# Fitting an antibody to a bacterial YCII-related protein

An aspartate sat in the short loop between a helix and a strand of the target, a bacterial YCII-related domain-containing protein. Around it lay the site addressed by an antibody Fv. Every structure and binding effect described here was computed, not measured.

Target sequence: MYILNISYSQAPAAVQPYIPSHGAWVKQHIDDGSFLFAGPKKSGLGGMILASAMPKPALLALLAGDSYVQADVADYQIAEFDCKIAARTLESLLSAA

Starting Fv: VH: QVQLQESGPGLVKPSETLSLTCTVSGFSDSLNRLHWVRQAPGKGLEWLGVIHLGVYTKYNTPFTSRLTISVDTSKNQFSLKLSSVTAADTAVYYCARPSPGGRVHWGQGTLVTVSS VL: EIVLTQSPDFQSVTPKEKVTITCRASQSVGSSLHWYQQKPDQSPKLLIKHASELMSGIPSRFSGSGSGTDFTLTINSLEAEDAATYYCQQTTSFPWTFGQGTKLEIK

Predicted structure:
């Protein structure tokens, strides 16, 4: 699984034209199961996404469709991890081993 | 501390391909964006292009047919290839990497001379 | 393509005087305009991002202002170490572009 930490790399006004297309892209991938949840950072300068398990090349290809990437207005910090312990309602996220 | 180092041949013959490598050290996230910029002797700075996440590239318009920017994520190595070079491509070539804090890290630059 | 025009191209300046460098964009860049300093045989150094945000470690005598198409870099009390070439850069749209540069020399 992946934690995607998105940080704006330009002033918020420069990011604003891309917020609607970024939001639609996030929702598309929540609807297809690639993303599990997402939200804005409390700082107002980016967002957080939890991505489901997939090969890293597939994740990167998916991220290339983000208007924030294409317009170069944000950076992604990507942390890959195995879900080993989960709350009862999230046990479907546990890794197989 | 992030460090960038350009490397490659200092002399390239006309019509050949200029090939450079930028090695990023001091931080292991090679998926962040990297820019290439050049500066002809006595001239200003010219942006060449960017690679982001290893998968998204954008090139300056005059270079779209000749320029390839790529990355080997296992080695934290970025590559620039510029085909069909002429004397007009003689320049100092820089790699530059923005960081999340807004600081931009620049390599020291490498001079490439195009001469027969 | 957004063309950035700096003024002046060159200026010879007395220490401790105020220096003003302008950058004019051919179309609006909002606040996505940045200022670099480059000394001979060195890589460019980012001084100011987003028109007016002074980078950490840059002396407070440097300041930037402007938005849209007209931008100014100011050095309030020039020091000998400020002799360099200064470039503005826009990052509003691809291709990203630089101004032609302003060379400052010490009298």
């Amino acid at each position: 699984m992946y934690i995607l930490n998105i940080s704006y790399s330009q002033a918020p006004a420069a990011v604003q034209p891309y917020i609607p297309s970024h939001g639609a892209w996030v929702k598309q991938h929540i609807d297809d199961g690639s993303f599990l949840f997402a939200g804005p950072k409390k700082s107002g300068l980016g967002g957080m996404i939890l991505a489901s398990a997939m090969p890293k090349p597939a994740l990167l290809a998916l991220l290339a469709g983000d208007s924030y990437v294409q317009a170069d207005v944000a950076d992604y910090q990507i942390a890959e991890f195995d879900c080993k312990i989960a709350a009862r309602t999230l046990e479907s996220l546990l890794s197989a081993a | 501390q992030v460090q960038l180092q350009e490397s490659g041949p200092g002399l390239v013959k006309p019509s050949e391909t200029l090939s450079l490598t930028c090695t990023v050290s001091g931080f292991s996230d090679s998926l962040n964006r990297l820019h290439w910029v050049r500066q002809a002797p006595g001239k200003g700075l010219e942006w060449l292009g960017v690679i982001h996440l290893g998968v998204y590239t954008k090139y300056n318009t005059p270079f779209t047919s000749r320029l390839t920017i790529s990355v080997d994520t296992s080695k934290n190595q970025f590559s620039l290839k510029l085909s069909s070079v002429t004397a007009a491509d003689t320049a100092v070539y820089y790699c530059a990497r923005p960081s999340p804090g807004g600081r931009v890290h620049w390599g020291q630059g490498t001079l490439v001379t195009v001469s027969s | 393509e957004i063309v950035l025009t700096q003024s002046p191209d060159f200026q010879s300046v007395t220490p401790k005087e105020k220096v003003t460098i302008t950058c004019r964009a051919s179309q609006s860049v909002g606040s996505s305009l940045h200022w670099y300093q480059q000394k001979p045989d060195q890589s460019p150094k980012l001084l100011i991002k987003h028109a007016s945000e002074l980078m950490s470690g840059i002396p407070s005598r440097f300041s930037g202002s402007g938005s849209g198409t007209d931008f100014t870099l100011t050095i309030n009390s020039l020091e000998a170490e400020d002799a360099a070439t200064y470039y503005c850069q826009q990052t509003t749209s691809f291709p990203w572009t630089f101004g032609q540069g302003t060379k400052l020399e010490i009298k």

Numbering runs sequentially along each chain. Each mutant was compared with the parent sequence, meaning the best design up to that point, and its swaps were carried forward only where stated.

## 1. Heavy-chain L31M

Heavy-chain L31, in CDR-H1, rested against target L60. For the L31M mutant, the interface was predicted to bind about as before. Methionine found no steady partner, which suggests that this hydrophobic contact contributed little.

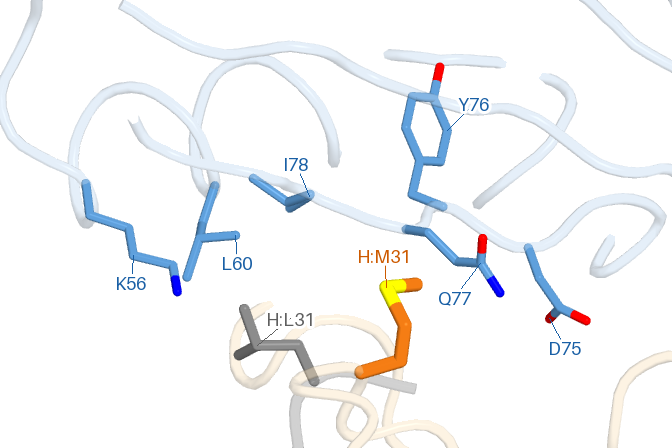
Heavy-chain L31M (old side chain gray, new orange) with target K56, L60 and D75 to I78 (blue). Only one of the repeated predictions is pictured each time, with dashes for its possible hydrogen bonds; the discussion ignores those that don't recur across predictions.

## 2. Heavy-chain R33E

Heavy-chain R33, in CDR-H1, formed salt bridges with target D72, the loop aspartate, and D75, and hydrogen-bonded to target S9. As for R33E, the binder ended up with far worse predicted binding. It could not be placed reliably on the target, probably because glutamate brought a negative charge toward two aspartates.

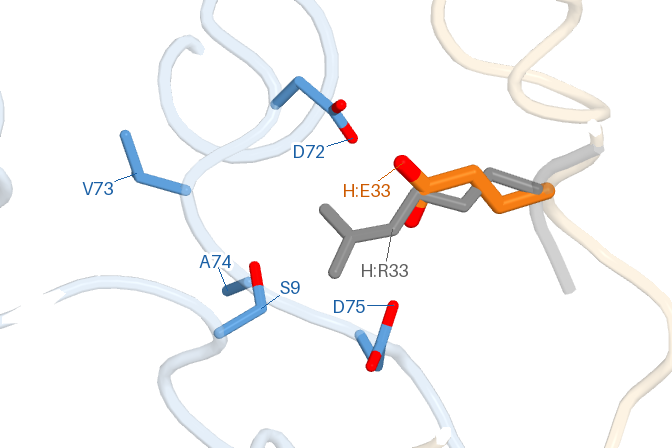
Heavy-chain R33E, overlaid on the parent pose, with target S9 and D72 to D75.

## 3. Heavy-chain L53F/R103S

Heavy-chain L53, in CDR-H2, lay against target L63, V69 and Y76, while heavy-chain R103, in CDR-H3, had no steady contact. When it came to L53F/R103S, predicted binding improved, and this mutant became the parent sequence.

Phenylalanine kept the leucine's partners and added target L60, which heavy-chain L31 and V55 released. The serine made no lasting contact. The larger ring may have covered the hydrophobic patch better, although neither swap was tested alone.

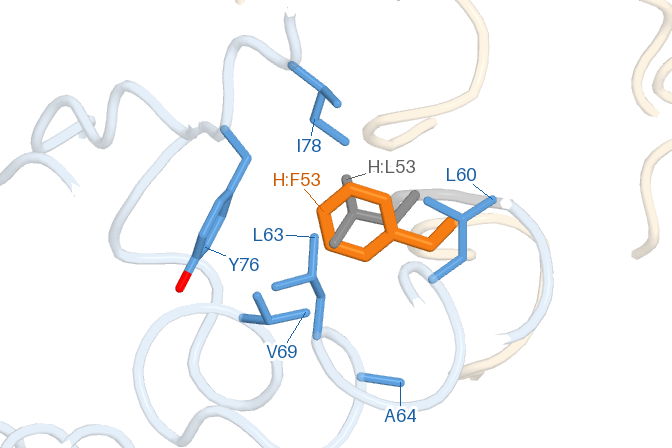
Heavy-chain L53F with target L60, L63, V69 and Y76.

## 4. Heavy-chain Y56F/S99T

Heavy-chain Y56, in CDR-H2, leaned on target Q70, and heavy-chain S99, in CDR-H3, grazed target D75. Against the target, Y56F/S99T was predicted to perform worse than the parent sequence.

Phenylalanine still met target Q70, but threonine had no steady partner, and heavy-chain H52 stopped packing against target D72. Either the missing hydroxyl or threonine's branching could have been responsible.

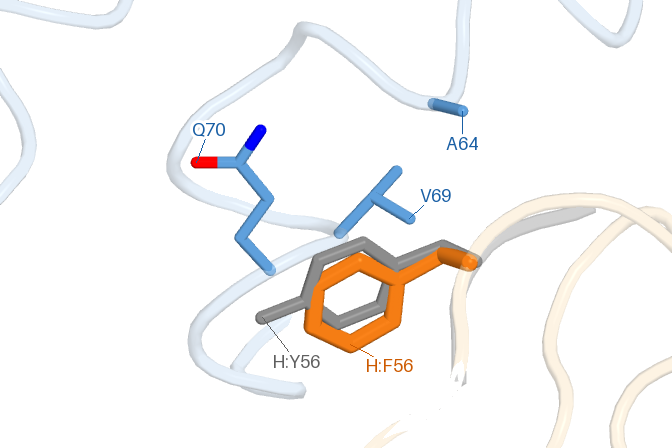
Heavy-chain Y56F with target A64, V69 and Q70.

## 5. Light-chain T92K

Light-chain T92, in CDR-L3, only brushed target Y18. For the T92K mutant, the interface was predicted to bind better, and the swap was kept. Lysine made the same faint contact, so the contacts did not explain the gain.

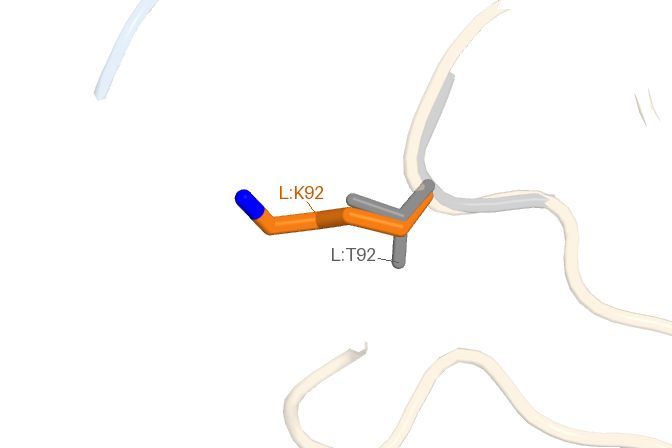
The light-chain T92K swap in close-up.

## 6. Heavy-chain N32L/light-chain F94S

Heavy-chain N32, in CDR-H1, hydrogen-bonded to target D75 and the backbone of target Y76. Light-chain F94, in CDR-L3, covered target A71. As for N32L/F94S, the binder ended up far worse in the prediction.

No dependable pose emerged. Leucine's side chain cannot form hydrogen bonds, and serine offers little hydrophobic surface, so either loss may have mattered.

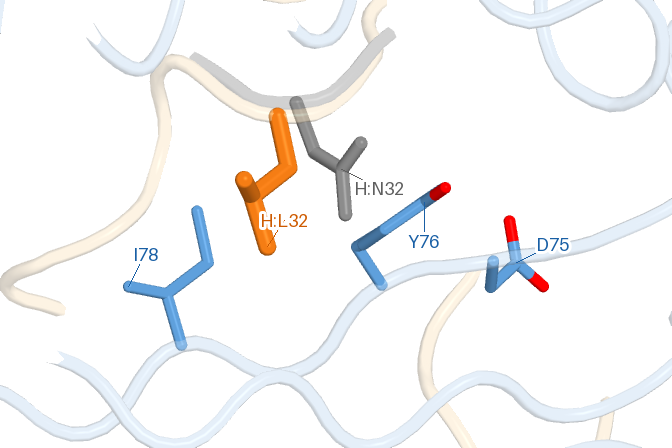
Heavy-chain N32L with target D75, Y76 and I78.

## 7. Heavy-chain G102A/light-chain F94H

Heavy-chain G102, in CDR-H3, skimmed target S9, while light-chain F94 rested on target A71. With G102A/F94H, computed binding became far worse.

Histidine traded that packing for a hydrogen bond to target D72, and alanine held no steady contact. Heavy-chain N32 and H52 lost their hydrogen bonds to target D75 and D72, respectively. The pair apparently disturbed the network around the aspartates.

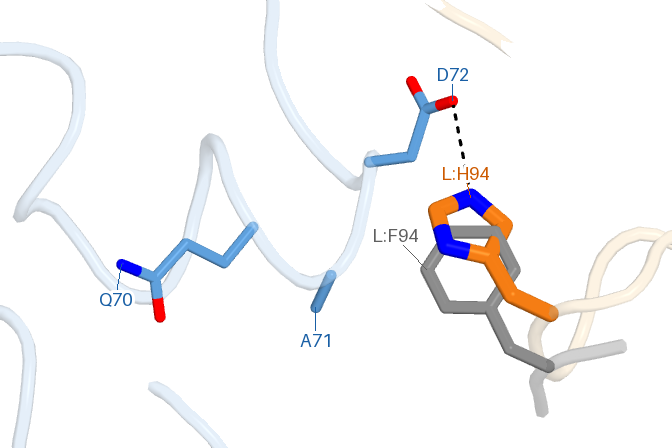
Light-chain F94H with target Q70, A71 and D72.

## 8. Heavy-chain S99R/light-chain H50A

Heavy-chain S99 lightly touched target S9 and D75, and light-chain H50, in CDR-L2, sat against target Q10 and A11. Against the target, S99R/H50A was predicted to perform far better than the parent sequence, which it replaced.

Arginine only grazed the serine's partners, and alanine just reached target A11. Heavy-chain V55 lost its packing against target A64, and light-chain T91 its backbone bond to target Q10. The contacts therefore did not explain the gain. Positive charge near target D75 or relief of crowding near target Q10 may have helped.

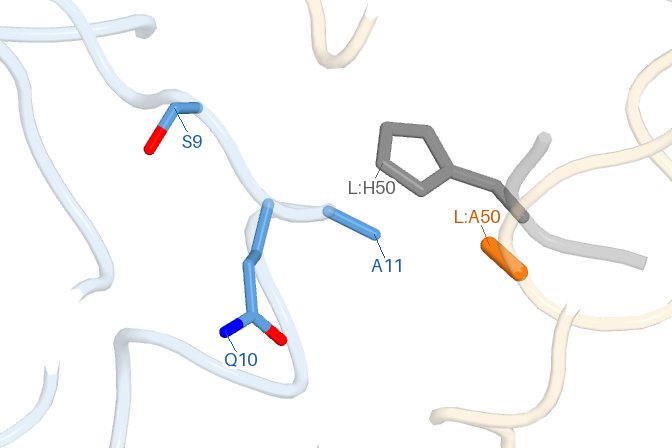
Light-chain H50A with target S9, Q10 and A11.

## 9. Heavy-chain Y56M/G101I

Heavy-chain Y56 contacted target Q70, and heavy-chain G101, in CDR-H3, shared a backbone-to-backbone hydrogen bond with target Y8. For the Y56M/G101I mutant, the interface was predicted to bind far worse.

Methionine shifted to target V69, isoleucine lost the backbone bond, and heavy-chain H52 lost hydrogen bonds to target V69 and D72. A branched side chain may have kept CDR-H3 from the target strand, though methionine could also have contributed.

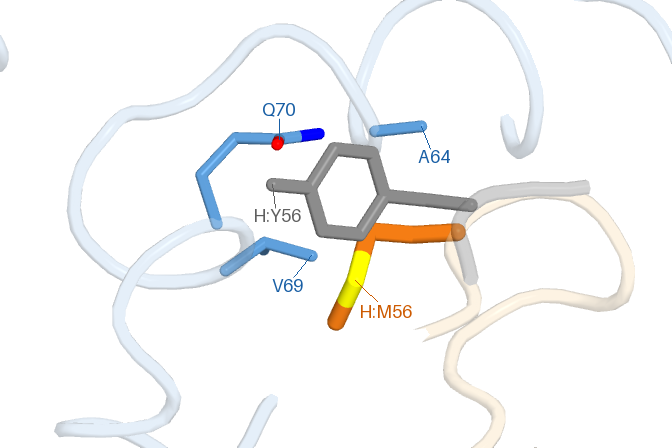
Heavy-chain Y56M with target A64, V69 and Q70.

## 10. Light-chain T91Y

Light-chain T91, in CDR-L3, hydrogen-bonded to target Q10. As for T91Y, the binder ended up with weaker predicted binding.

Tyrosine lay against target Q10 and bonded to it through the backbone. However, light-chain F94 moved from target A71 to D72, while heavy-chain H52 and light-chain W96 lost their packing against that aspartate. The bulky ring probably displaced its neighbors.

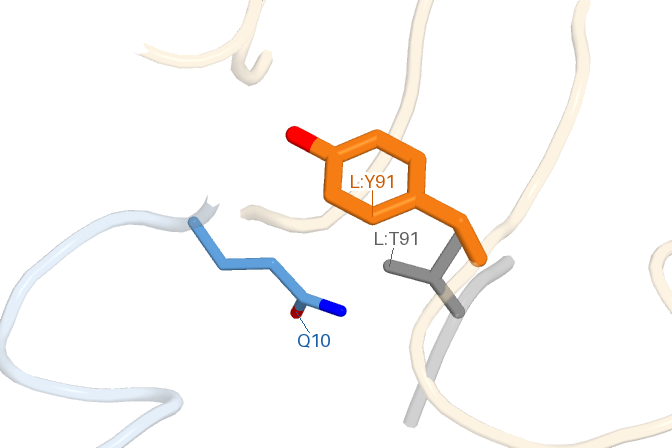
Light-chain T91Y with target Q10.

## 11. Heavy-chain F53G/V55T

Heavy-chain F53 covered target L60, L63, V69 and Y76, and its CDR-H2 neighbor V55 brushed target L60, A61 and A64. When it came to F53G/V55T, modeled binding got far worse.

Threonine kept valine's light contacts, but glycine retained only a glancing touch on target L60. Uncovering the hydrophobic patch was the likelier cause, although the swaps were not separated.

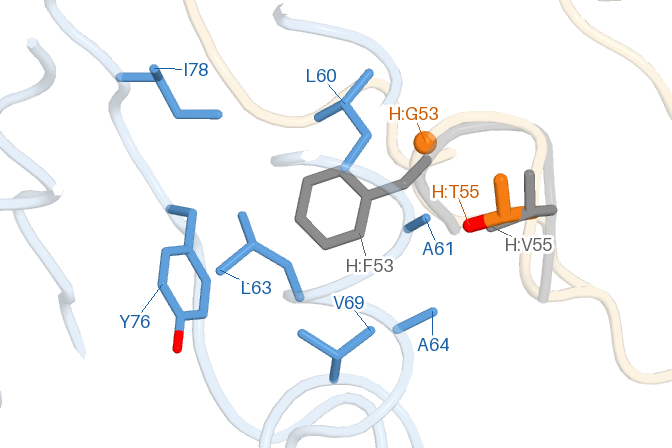
Heavy-chain F53G/V55T with target L60, A61, L63, A64, V69 and Y76.

## 12. Heavy-chain D29V/Y56N

Heavy-chain D29, in CDR-H1, met target Q77 and hydrogen-bonded to the backbone of target I78, while heavy-chain Y56 lay on target Q70. Against the target, D29V/Y56N was predicted to perform far worse than the parent sequence.

Its placement was uncertain. Valine removed a hydrogen-bond acceptor and asparagine removed an aromatic face, which plausibly loosened separate parts of the interface.

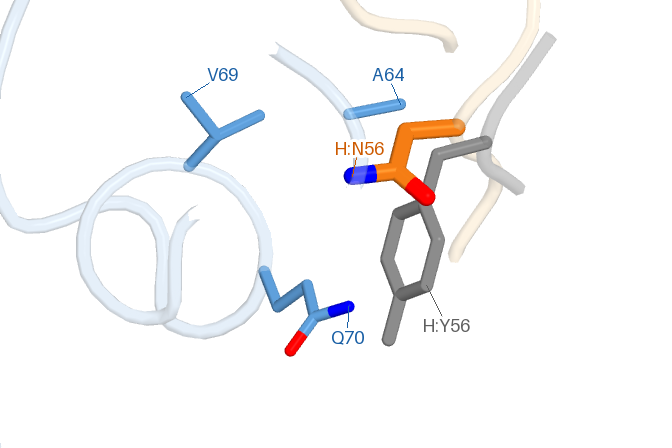
Heavy-chain Y56N with target A64, V69 and Q70.

## 13. Heavy-chain G101T

Heavy-chain G101, the backbone partner of target Y8, was now swapped alone. For the G101T mutant, the interface was computed to bind far worse.

Threonine made no steady contact, heavy-chain R97 lost its salt bridge to target D75, and heavy-chain P100 came away from target S7. Isoleucine had also lost the backbone bond, suggesting that this close approach depended on glycine's small size or flexibility.

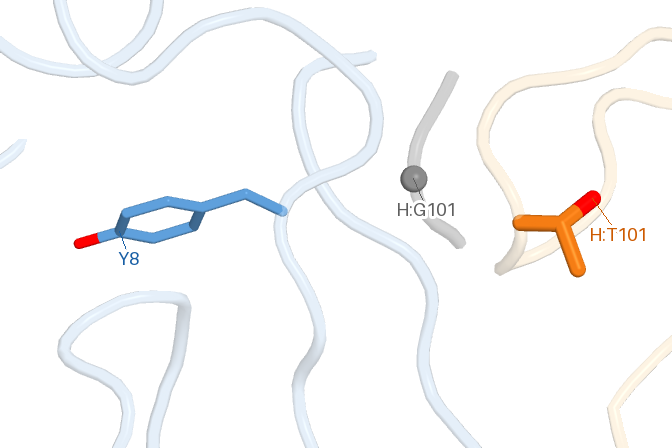
Heavy-chain G101T with target Y8.

## 14. Heavy-chain F53L/light-chain S32N

Heavy-chain F53 occupied the hydrophobic patch, and light-chain S32, in CDR-L1, grazed target Q10 and A14. With F53L/S32N, predicted binding became far worse.

Leucine reached the same residues as the ring, and asparagine settled against target A14. Yet heavy-chain H52 released target D72, and heavy-chain R97 lost its bridge to target D75. Either swap may have shifted the Fv away from the aspartates, at a cost that new contacts from heavy-chain V55 and Y56 did not offset.

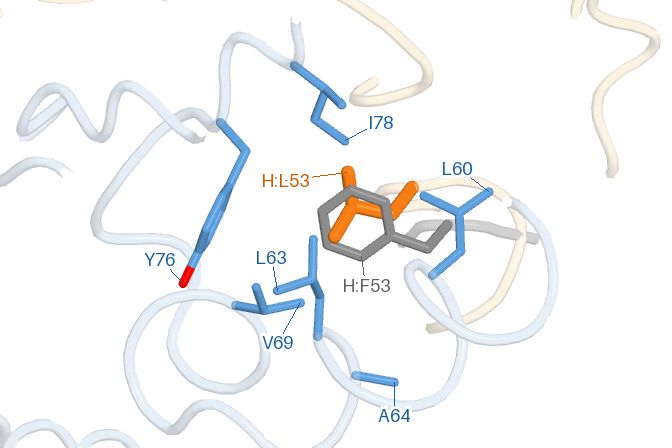
Heavy-chain F53L with target L60, L63, V69 and Y76.

## 15. Heavy-chain G102E/light-chain F94Y

Heavy-chain G102 just reached target S9, and light-chain F94 lay over target A71. Against the target, G102E/F94Y was predicted to perform far worse than the parent sequence.

Glutamate found no steady partner, and tyrosine left target A71 to hydrogen-bond with the backbone of target Q70. The light chain gained bonds to target Q10, but heavy-chain R33, R97 and P100 lost contacts with target A74, D75 and S7, respectively. An added acid near the aspartates or a redirected ring could have caused this.

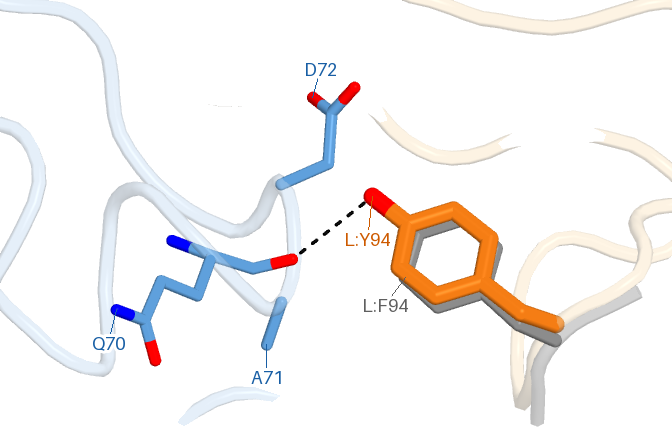
Light-chain F94Y with target Q70, A71 and D72.

## What this target wants from a binder

The best design was mutant 8, with heavy-chain L53F/S99R/R103S and light-chain H50A/T92K. It had a confidently modeled interface and was predicted to bind far better than the start.

Final Fv: VH: QVQLQESGPGLVKPSETLSLTCTVSGFSDSLNRLHWVRQAPGKGLEWLGVIHFGVYTKYNTPFTSRLTISVDTSKNQFSLKLSSVTAADTAVYYCARPRPGGSVHWGQGTLVTVSS VL: EIVLTQSPDFQSVTPKEKVTITCRASQSVGSSLHWYQQKPDQSPKLLIKAASELMSGIPSRFSGSGSGTDFTLTINSLEAEDAATYYCQQTKSFPWTFGQGTKLEIK

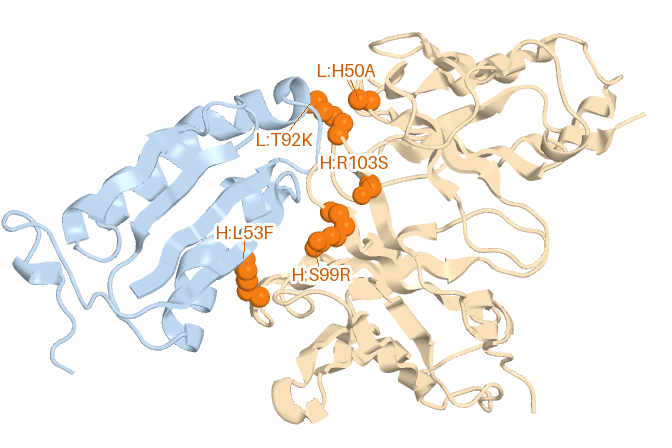
The final complex, with the target pale blue, the binder pale orange and side chains changed from the start as orange spheres.

The predictions favored positive charges and hydrogen-bond donors around target D72 and D75, supplied by heavy-chain R33, H35, H52 and R97. They also favored a large hydrophobic side chain at heavy-chain 53, over target L60, L63, V69 and Y76, and glycine at heavy-chain 101, against the backbone of target Y8.

Lysine was preferred at light-chain 92, as was heavy-chain R99 together with light-chain A50, although their contacts did not show why. Evidence from paired swaps supported keeping the polar D29 and N32, aromatic Y56 and small G102 of the heavy chain, along with hydrophobic light-chain F94.

The predictions argued against an acid at heavy-chain 33, a branched residue at heavy-chain 101 and a bulky ring at light-chain 91. New contacts elsewhere did not appear to compensate for a looser hold on the target's aspartates.